Scientist: The target is a PspA/IM30 family protein from Streptomyces: MRVRDLIRRFRGDQTRAAGVIAGQAVKIRDLEARLETAEAAVVKLMRGGGADIDRVGFLTTELERRARQIDQLRAGVVDDAQTAALRFALQQERAAVRALESRLAMLQAANDGISSPAVAA

The starting nanobody, numbered sequentially along its chain, is: EVQLQASGGGLVQPGGSLRLSCAASGIKSPHGTMSWYRQAPGKQREVVATIFSRGKTAYQDSVEGRFTISRDMAKNTVYLQMNSLKPEDTAVYFCNAQEYRGEWYNYWGQGTQVTVSS

In silico complex, binder last:
């Protein structure tokens, strides 16, 4: 597999990762809004004297279930963002290597031209 | 094994202050909900203050503005600062912690007695 093909595959992977990150961000915002609503419900139950501990216990458990879902999605978003950053850095390194290869080829051609009469034509 | 140790109770005059502590040991996931409950003689146990894993707090109306729940995430310890104490706050105070172990579990500490009397 050539270096060009690896770079093309990295760029495709970055595009897919960005799309996944954007979709997860929308999902996180939706879950956060629903979590805020459920938190308000717990506050309302507690203001009623707090005696309905079974309902408070159930709702706090459901809140923590949703909070865990959000944490898992965010961890995936952070990992995807870090992966994209590393792939971008690798792409930069590959570009630098290609630039050095081009400069080496130019220096080699110039050196051959010094030794060859055909270039003086 | 999860163990909750509540401390800081005692006898105090009306208007006084106390700070309750509840250290949770054996918890692997410190991000669950922690709460303070109380049970007065002859009454049902009731929730007093809750701190959610995201840090939001909730209070019973009778204690809001006087009590503050807080949490040390590194120590898995929850606190209840009780100011402007009233005789009606007299109760055994219990802490509760939630933990995820494939499903959600609730753990209860032993109570600490708070007595507000002149």
């Amino acid at each position: 597999m050539r270096v060009r093909d690896l770079i093309r595959r990295f760029r495709g992977d970055q595009t897919r990762a960005a799309g996944v990150i954007a979709g997860q961000a929308v999902k996180i915002r939706d879950l956060e809004a629903r979590l805020e609503t459920a938190e308000a419900a717990v506050v309302k139950l507690m203001r009623g004297g707090g005696a309905d501990i079974d309902r408070v216990g159930f709702l706090t458990t459901e809140l923590e279930r949703r909070a865990r879902q959000i944490d898992q999605l965010r961890a995936g978003v952070v990992d995807d963002a870090q992966t994209a950053a590393l792939r971008f850095a690798l792409q930069q390194e590959r570009a630098a290597v290609r630039a050095l290869e081009s400069r080496l080829a130019m220096l080699q051609a110039a050196n051959d031209g010094i030794s060859s009469p055909a270039v003086a034509a | 094994e999860v163990q909750l140790q509540a401390s800081g109770g005692g006898l105090v005059q009306p208007g006084g202050s106390l700070r309750l502590s509840c250290a949770a040991s054996g918890i692997k996931s410190p991000h669950g909900t922690m709460s303070w409950y109380r049970q007065a003689p002859g009454k049902q146990r009731e929730v007093v203050a809750t701190i959610f894993s995201r840090g939001k707090t909730a209070y019973q109306d009778s204690v809001e503005g006087r009590f503050t729940i807080s949490r040390d995430m590194a120590k898995n310890t929850v606190y209840l600062q009780m100011n402007s104490l009233k005789p009606e706050d007299t109760a055994v105070y219990f802490c509760n912690a939630q933990e995820y172990r494939g499903e959600w579990y609730n753990y209860w500490g032993q109570g600490t007695q708070v007595t507000v009397s002149s």

Colleague: All structures and binding effects here are computed, not measured.

Scientist: Would R54K, in CDR2, be expected to raise or lower binding?

Colleague: Lower it, most likely. The binder's Arg54 rests against target Leu35 and forms a salt bridge with target Glu39. The lysine mutant has no reliable modelled placement, so its contacts are unknown, but positive charge alone seems insufficient.

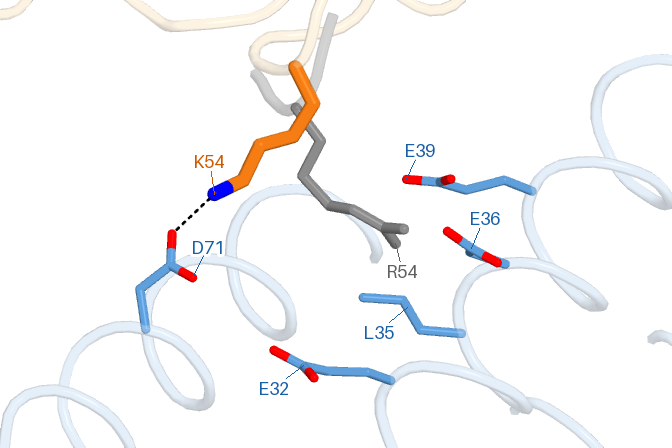
R54K near target Leu35, Glu36 and Glu39, with the old side chain gray, the new one orange and target residues blue. Throughout, dashed lines are the polar contacts of just the one model drawn; some don't hold up in repeat predictions, and the text doesn't count them.

Scientist: Take W104P, in CDR3. Does predicted binding drop?

Colleague: No, it climbs, and the swap stays. Trp104 lies across target Thr61, Glu64, Arg65 and Arg68, while proline touches only Thr61. The binder's Tyr100 picks up target Glu64 and Arg65, although its Ser53 loses hydrogen bonds to that glutamate. Removing the bulky ring may let the tyrosine settle against the helix.

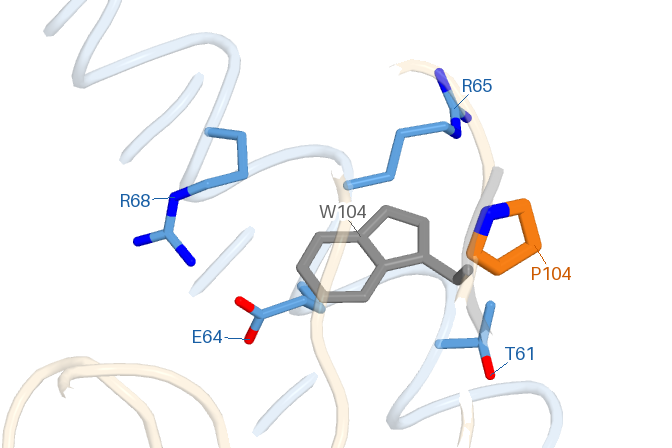
W104P with target Thr61, Glu64, Arg65 and Arg68.

Scientist: Can H31K, in CDR1, out-bind the best design so far?

Colleague: No, it is predicted to fall short. His31 has no consistent contact, and lysine only grazes target Glu64. Meanwhile, the binder's Val47 and Gln60 lose hydrogen bonds to the target backbone at Gly50 and Gly49, which may explain the cost.

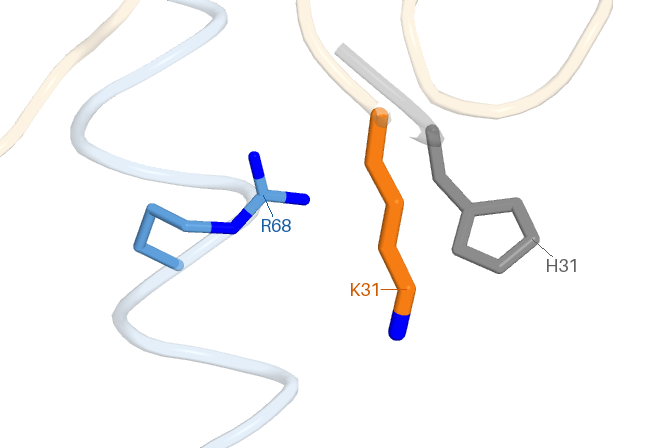
H31K with target Arg68.

Scientist: Would T33N/Q98N bind better or worse?

Colleague: About the same in the predictions, so neither swap is kept. In CDR1, Asn33 retains threonine's backbone hydrogen bond to target Glu64, loses the side-chain one, and bonds to the backbone of target Thr60. In CDR3, glutamine bonds to target Thr60 and Thr61, but the shorter Asn98 reaches only Thr60. Gains and losses may cancel.

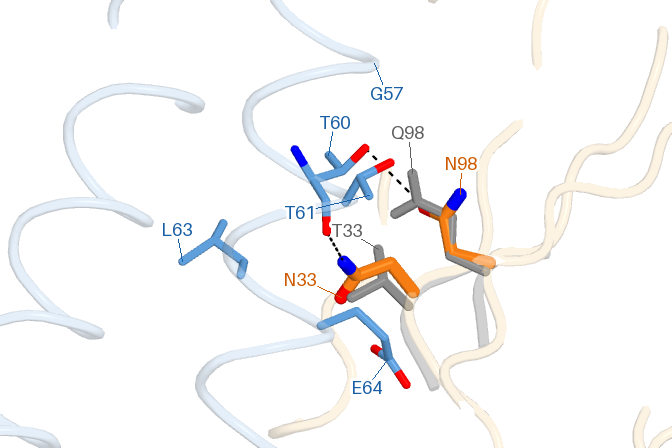
T33N/Q98N with target Thr60, Thr61 and Glu64.

Scientist: Tell me whether E99Q/Y100F, in CDR3, gains or loses affinity.

Colleague: Neither; predicted affinity is unchanged, and the pair is left out. Glu99 has no lasting contact, and glutamine merely brushes target Glu64. Phe100 covers target Glu64, Arg65 and Arg68 just as tyrosine does, suggesting the hydroxyl is dispensable.

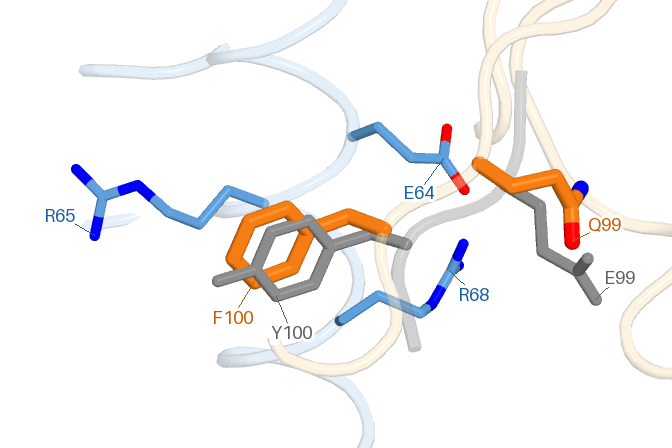
E99Q/Y100F with target Glu64, Arg65 and Arg68.

Scientist: Up, down or flat: how does Q98R affect binding?

Colleague: Up, by the prediction, and it carries forward. Arg98 preserves glutamine's hydrogen bonds to target Thr60 and Thr61 and also lies against target Gly57. Glycine leaves the helix surface exposed, which plausibly suits a longer side chain.

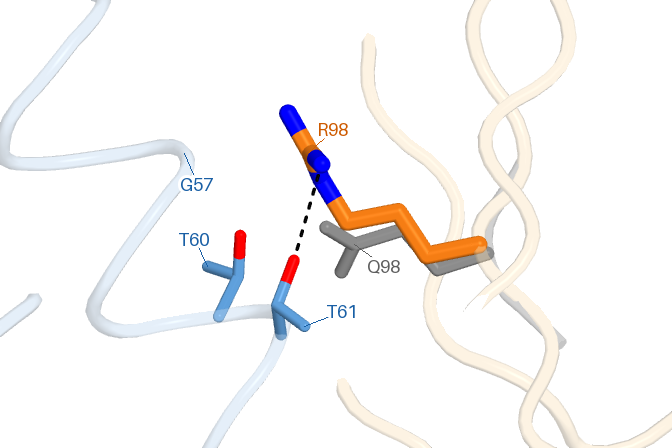
Q98R with target Gly57, Thr60 and Thr61.

Scientist: Would F52I, in CDR2, be expected to raise or lower binding?

Colleague: Lower it sharply, most likely. Phe52 sits against target Glu39, Val42 and Leu63, and isoleucine misses Val42. The binder's Thr33 also loses its hydrogen bonds to target Glu64, and its Ala58 leaves target Met46. New contacts appear elsewhere, but this largely hydrophobic patch seems to need the broad ring.

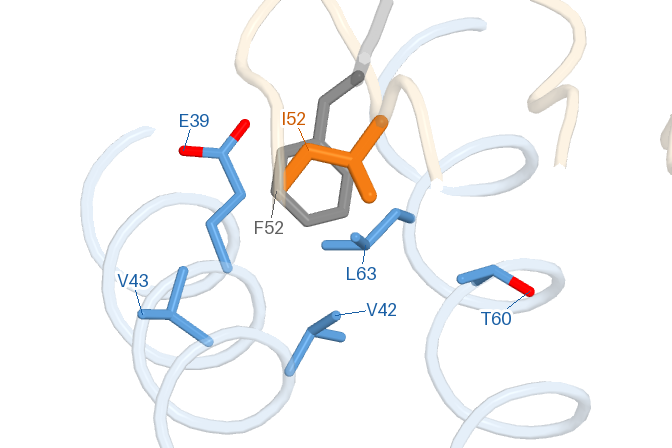
F52I with target Glu39, Val42 and Leu63.

Scientist: Judge T33A/A58G: does predicted binding drop?

Colleague: No, it climbs, and both swaps stay. Ala33 touches target Glu64 without threonine's hydrogen bonds. In CDR2, Gly58 only skims target Val43 and Met46, where alanine sits snugly. The binder's Phe52 trades target Glu39 for Thr60, and its Ser53 regains a backbone hydrogen bond to target Glu64. Smaller residues may allow better seating, though neither swap can be credited alone.

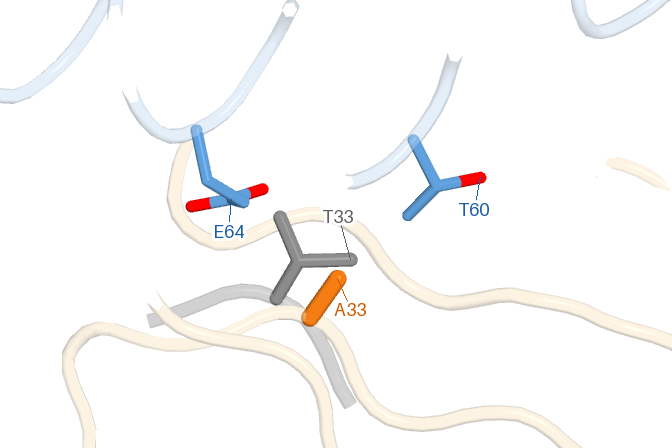
T33A with target Thr60 and Glu64.

Scientist: Can R98P out-bind the best design so far?

Colleague: No, it is predicted to fall short. Proline still contacts target Gly57 and Thr60, but cannot donate the hydrogen bond arginine now makes to Gly57's backbone. The binder's Tyr100 also loses target Arg65, so the CDR3 loop may sit less well.

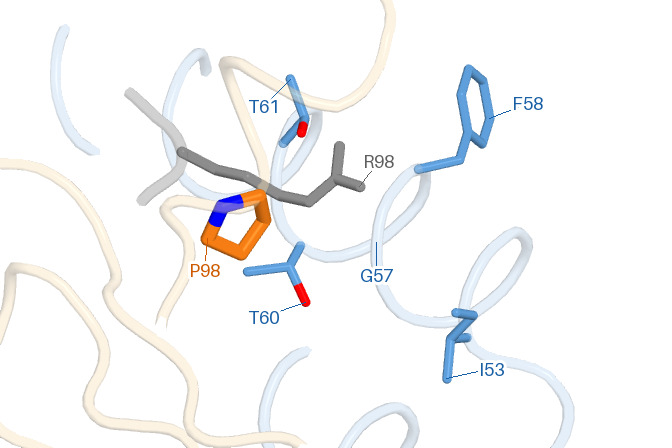
R98P with target Gly57, Thr60 and Thr61.

Scientist: Would Y100S bind better or worse?

Colleague: Worse, as modelled. Tyr100 leans on target Glu64 and Arg65, whereas serine scarcely reaches Glu64 and Arg68. The binder's Ser53 also loses a hydrogen bond to target Arg68. Serine is probably too small to cover these long side chains.

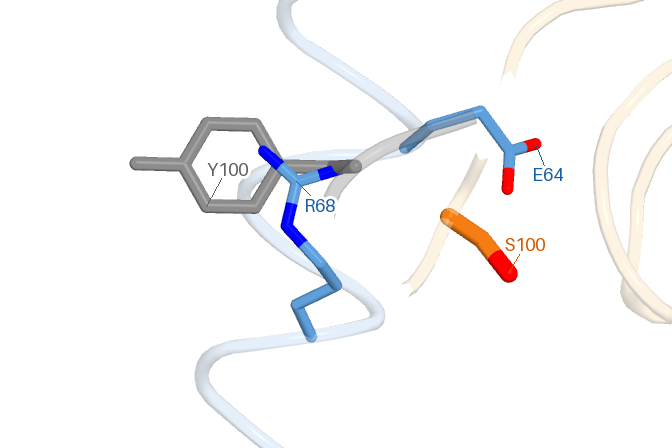
Y100S with target Glu64 and Arg68, the old binder laid onto the new pose.

Scientist: Does G58T/Y100V gain or lose affinity?

Colleague: It loses a great deal of predicted affinity, and no dependable arrangement emerges. Threonine might crowd target Val43 and Met46, and valine might poorly replace the ring against target Glu64 and Arg65. The two effects cannot be separated.

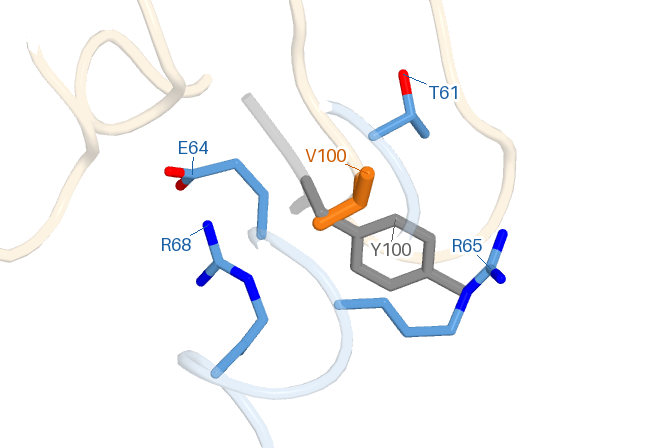
Y100V with target Thr61, Glu64, Arg65 and Arg68.

Scientist: Up, down or flat for Y100A?

Colleague: Down, the prediction says. Alanine contacts target Glu64 and Arg68 but gives up Arg65. The binder's Ser53 loses its bond to target Arg68, and its Arg101 moves against that same arginine. Repulsion between them may add to the cost of losing the ring.

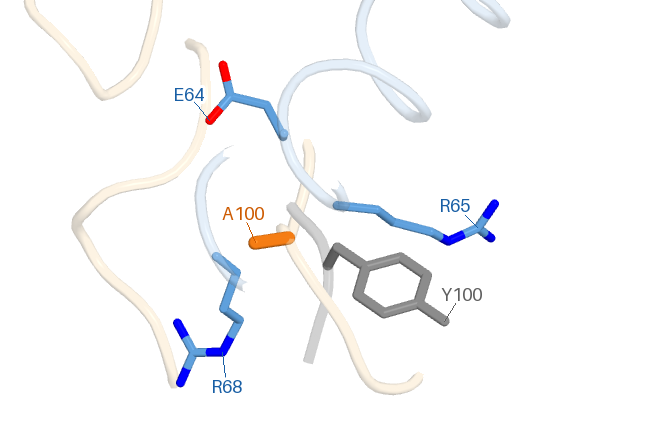
Y100A with target Glu64, Arg65 and Arg68.

Scientist: Would Y59R, in CDR2, be expected to raise or lower binding?

Colleague: Neither; binding likely stays unchanged, so tyrosine remains. It only grazes target Val43, Met46 and Arg47, and arginine grazes the latter two. A salt bridge from the binder's own Glu64 to target Arg47 disappears without evident cost.

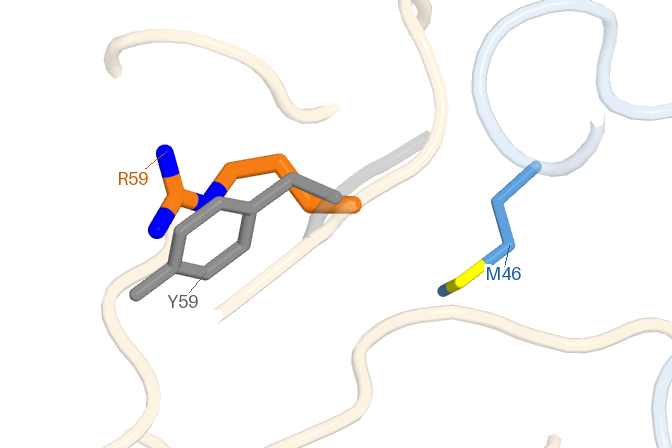
Y59R with target Met46.

Scientist: With G32K/R101S, does predicted binding drop?

Colleague: No, it climbs, and both swaps carry forward. In CDR1, Lys32 hardly touches target Glu64, much like glycine. In CDR3, Arg101 has no stable contact, and serine just brushes target Arg68. However, the binder's His31 now rests on target Ala67 and hydrogen-bonds to target Asp71. The benefit may therefore be indirect, and either swap could be responsible.

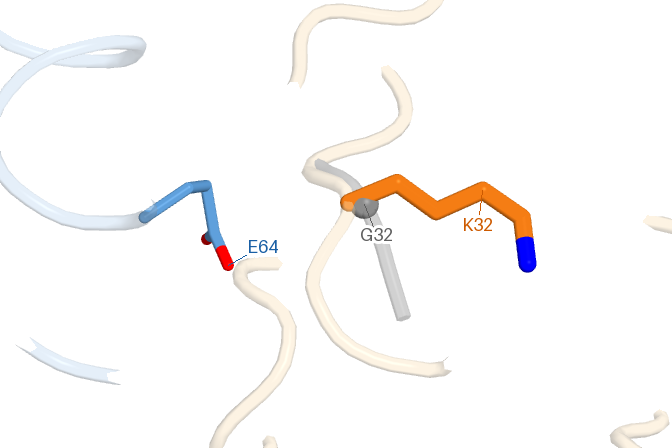
G32K with target Glu64.

Scientist: Can Y100N out-bind the best design so far?

Colleague: No, it is predicted to fall far short. Tyr100 now lies against target Thr61 and Arg65. Asparagine keeps both and adds a backbone hydrogen bond to target Arg68, while the binder's Val47 leaves target Gly49. These contacts do not explain so large a loss.

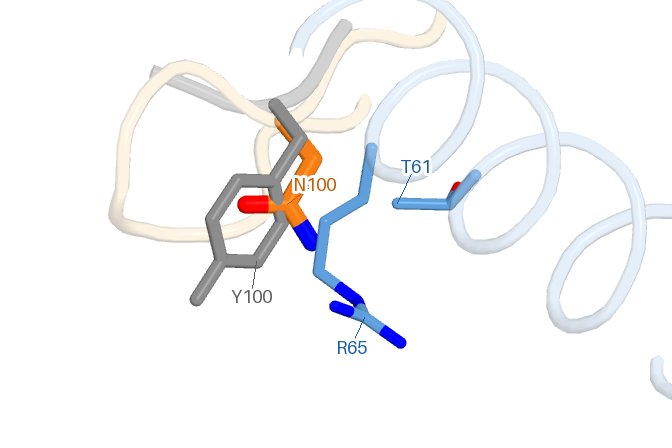
Y100N with target Thr61 and Arg65.

Scientist: Would Y100A bind better or worse on this background?

Colleague: Worse, again as a prediction. Alanine touches target Glu64 and Arg65, and the binder's Tyr105 takes over target Thr61. With Arg101 already gone, repulsion from it cannot be the cause, which points to the missing ring.

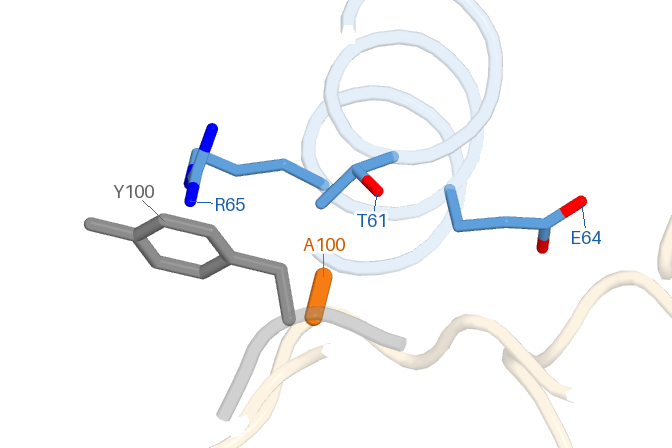
Y100A with target Thr61, Glu64 and Arg65.

Scientist: Tell me whether R54P/R98V gains or loses affinity.

Colleague: It loses predicted affinity heavily, with no trustworthy placement. Arg54 now touches target Leu35 and Ala67 and forms salt bridges with target Glu36 and Glu39, which proline cannot do. Valine lacks Arg98's reach along target Gly57 and Thr60. Either loss could contribute.

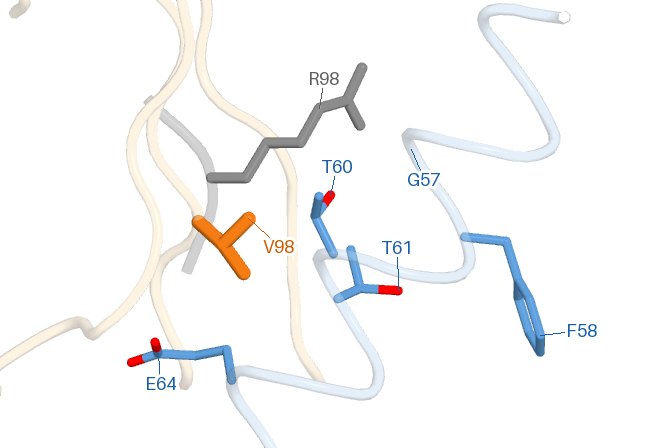
R98V with target Gly57, Thr60 and Thr61.

Scientist: Which design comes out best overall?

Colleague: The one carrying G32K/T33A/A58G/Q98R/R101S/W104P, with a confidently modelled interface and far better predicted binding than the start: EVQLQASGGGLVQPGGSLRLSCAASGIKSPHKAMSWYRQAPGKQREVVATIFSRGKTGYQDSVEGRFTISRDMAKNTVYLQMNSLKPEDTAVYFCNAREYSGEPYNYWGQGTQVTVSS

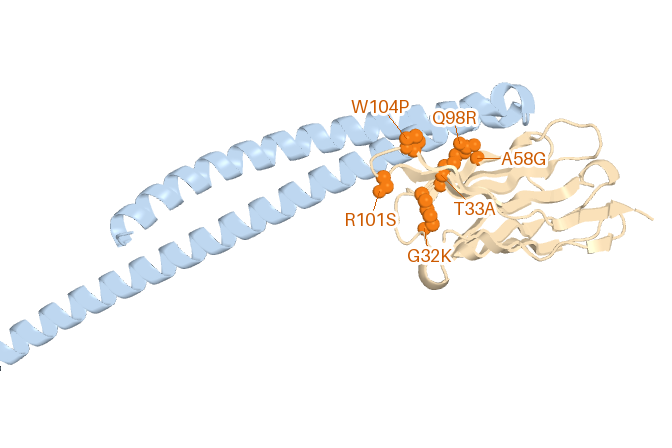
The final complex, with the target pale blue, the binder pale orange and side chains that differ from the start as orange spheres.

Scientist: What does this target want from a binder?

Colleague: The predictions favor arginine at binder position 54, facing target Glu36 and Glu39, and phenylalanine at 52, over target Val42, Thr60 and Leu63. In CDR3, they favor arginine at 98, along target Gly57 and Thr60, an aromatic ring at 100, against target Thr61 and Arg65, and proline over tryptophan at 104.

Small residues at binder positions 33 and 58 are favored as a pair, as are Lys32 and Ser101, which accompany His31 reaching target Asp71. The framework also contributes, with Tyr37 and Arg45 on target Ile53, Val47 on target Met46 and Gly49, and Asp61 bridging to target Arg47, though no swap probes these.

The predictions argue against lysine at binder positions 31 or 54, isoleucine at 52, proline at 98 and small nonaromatic residues at 100.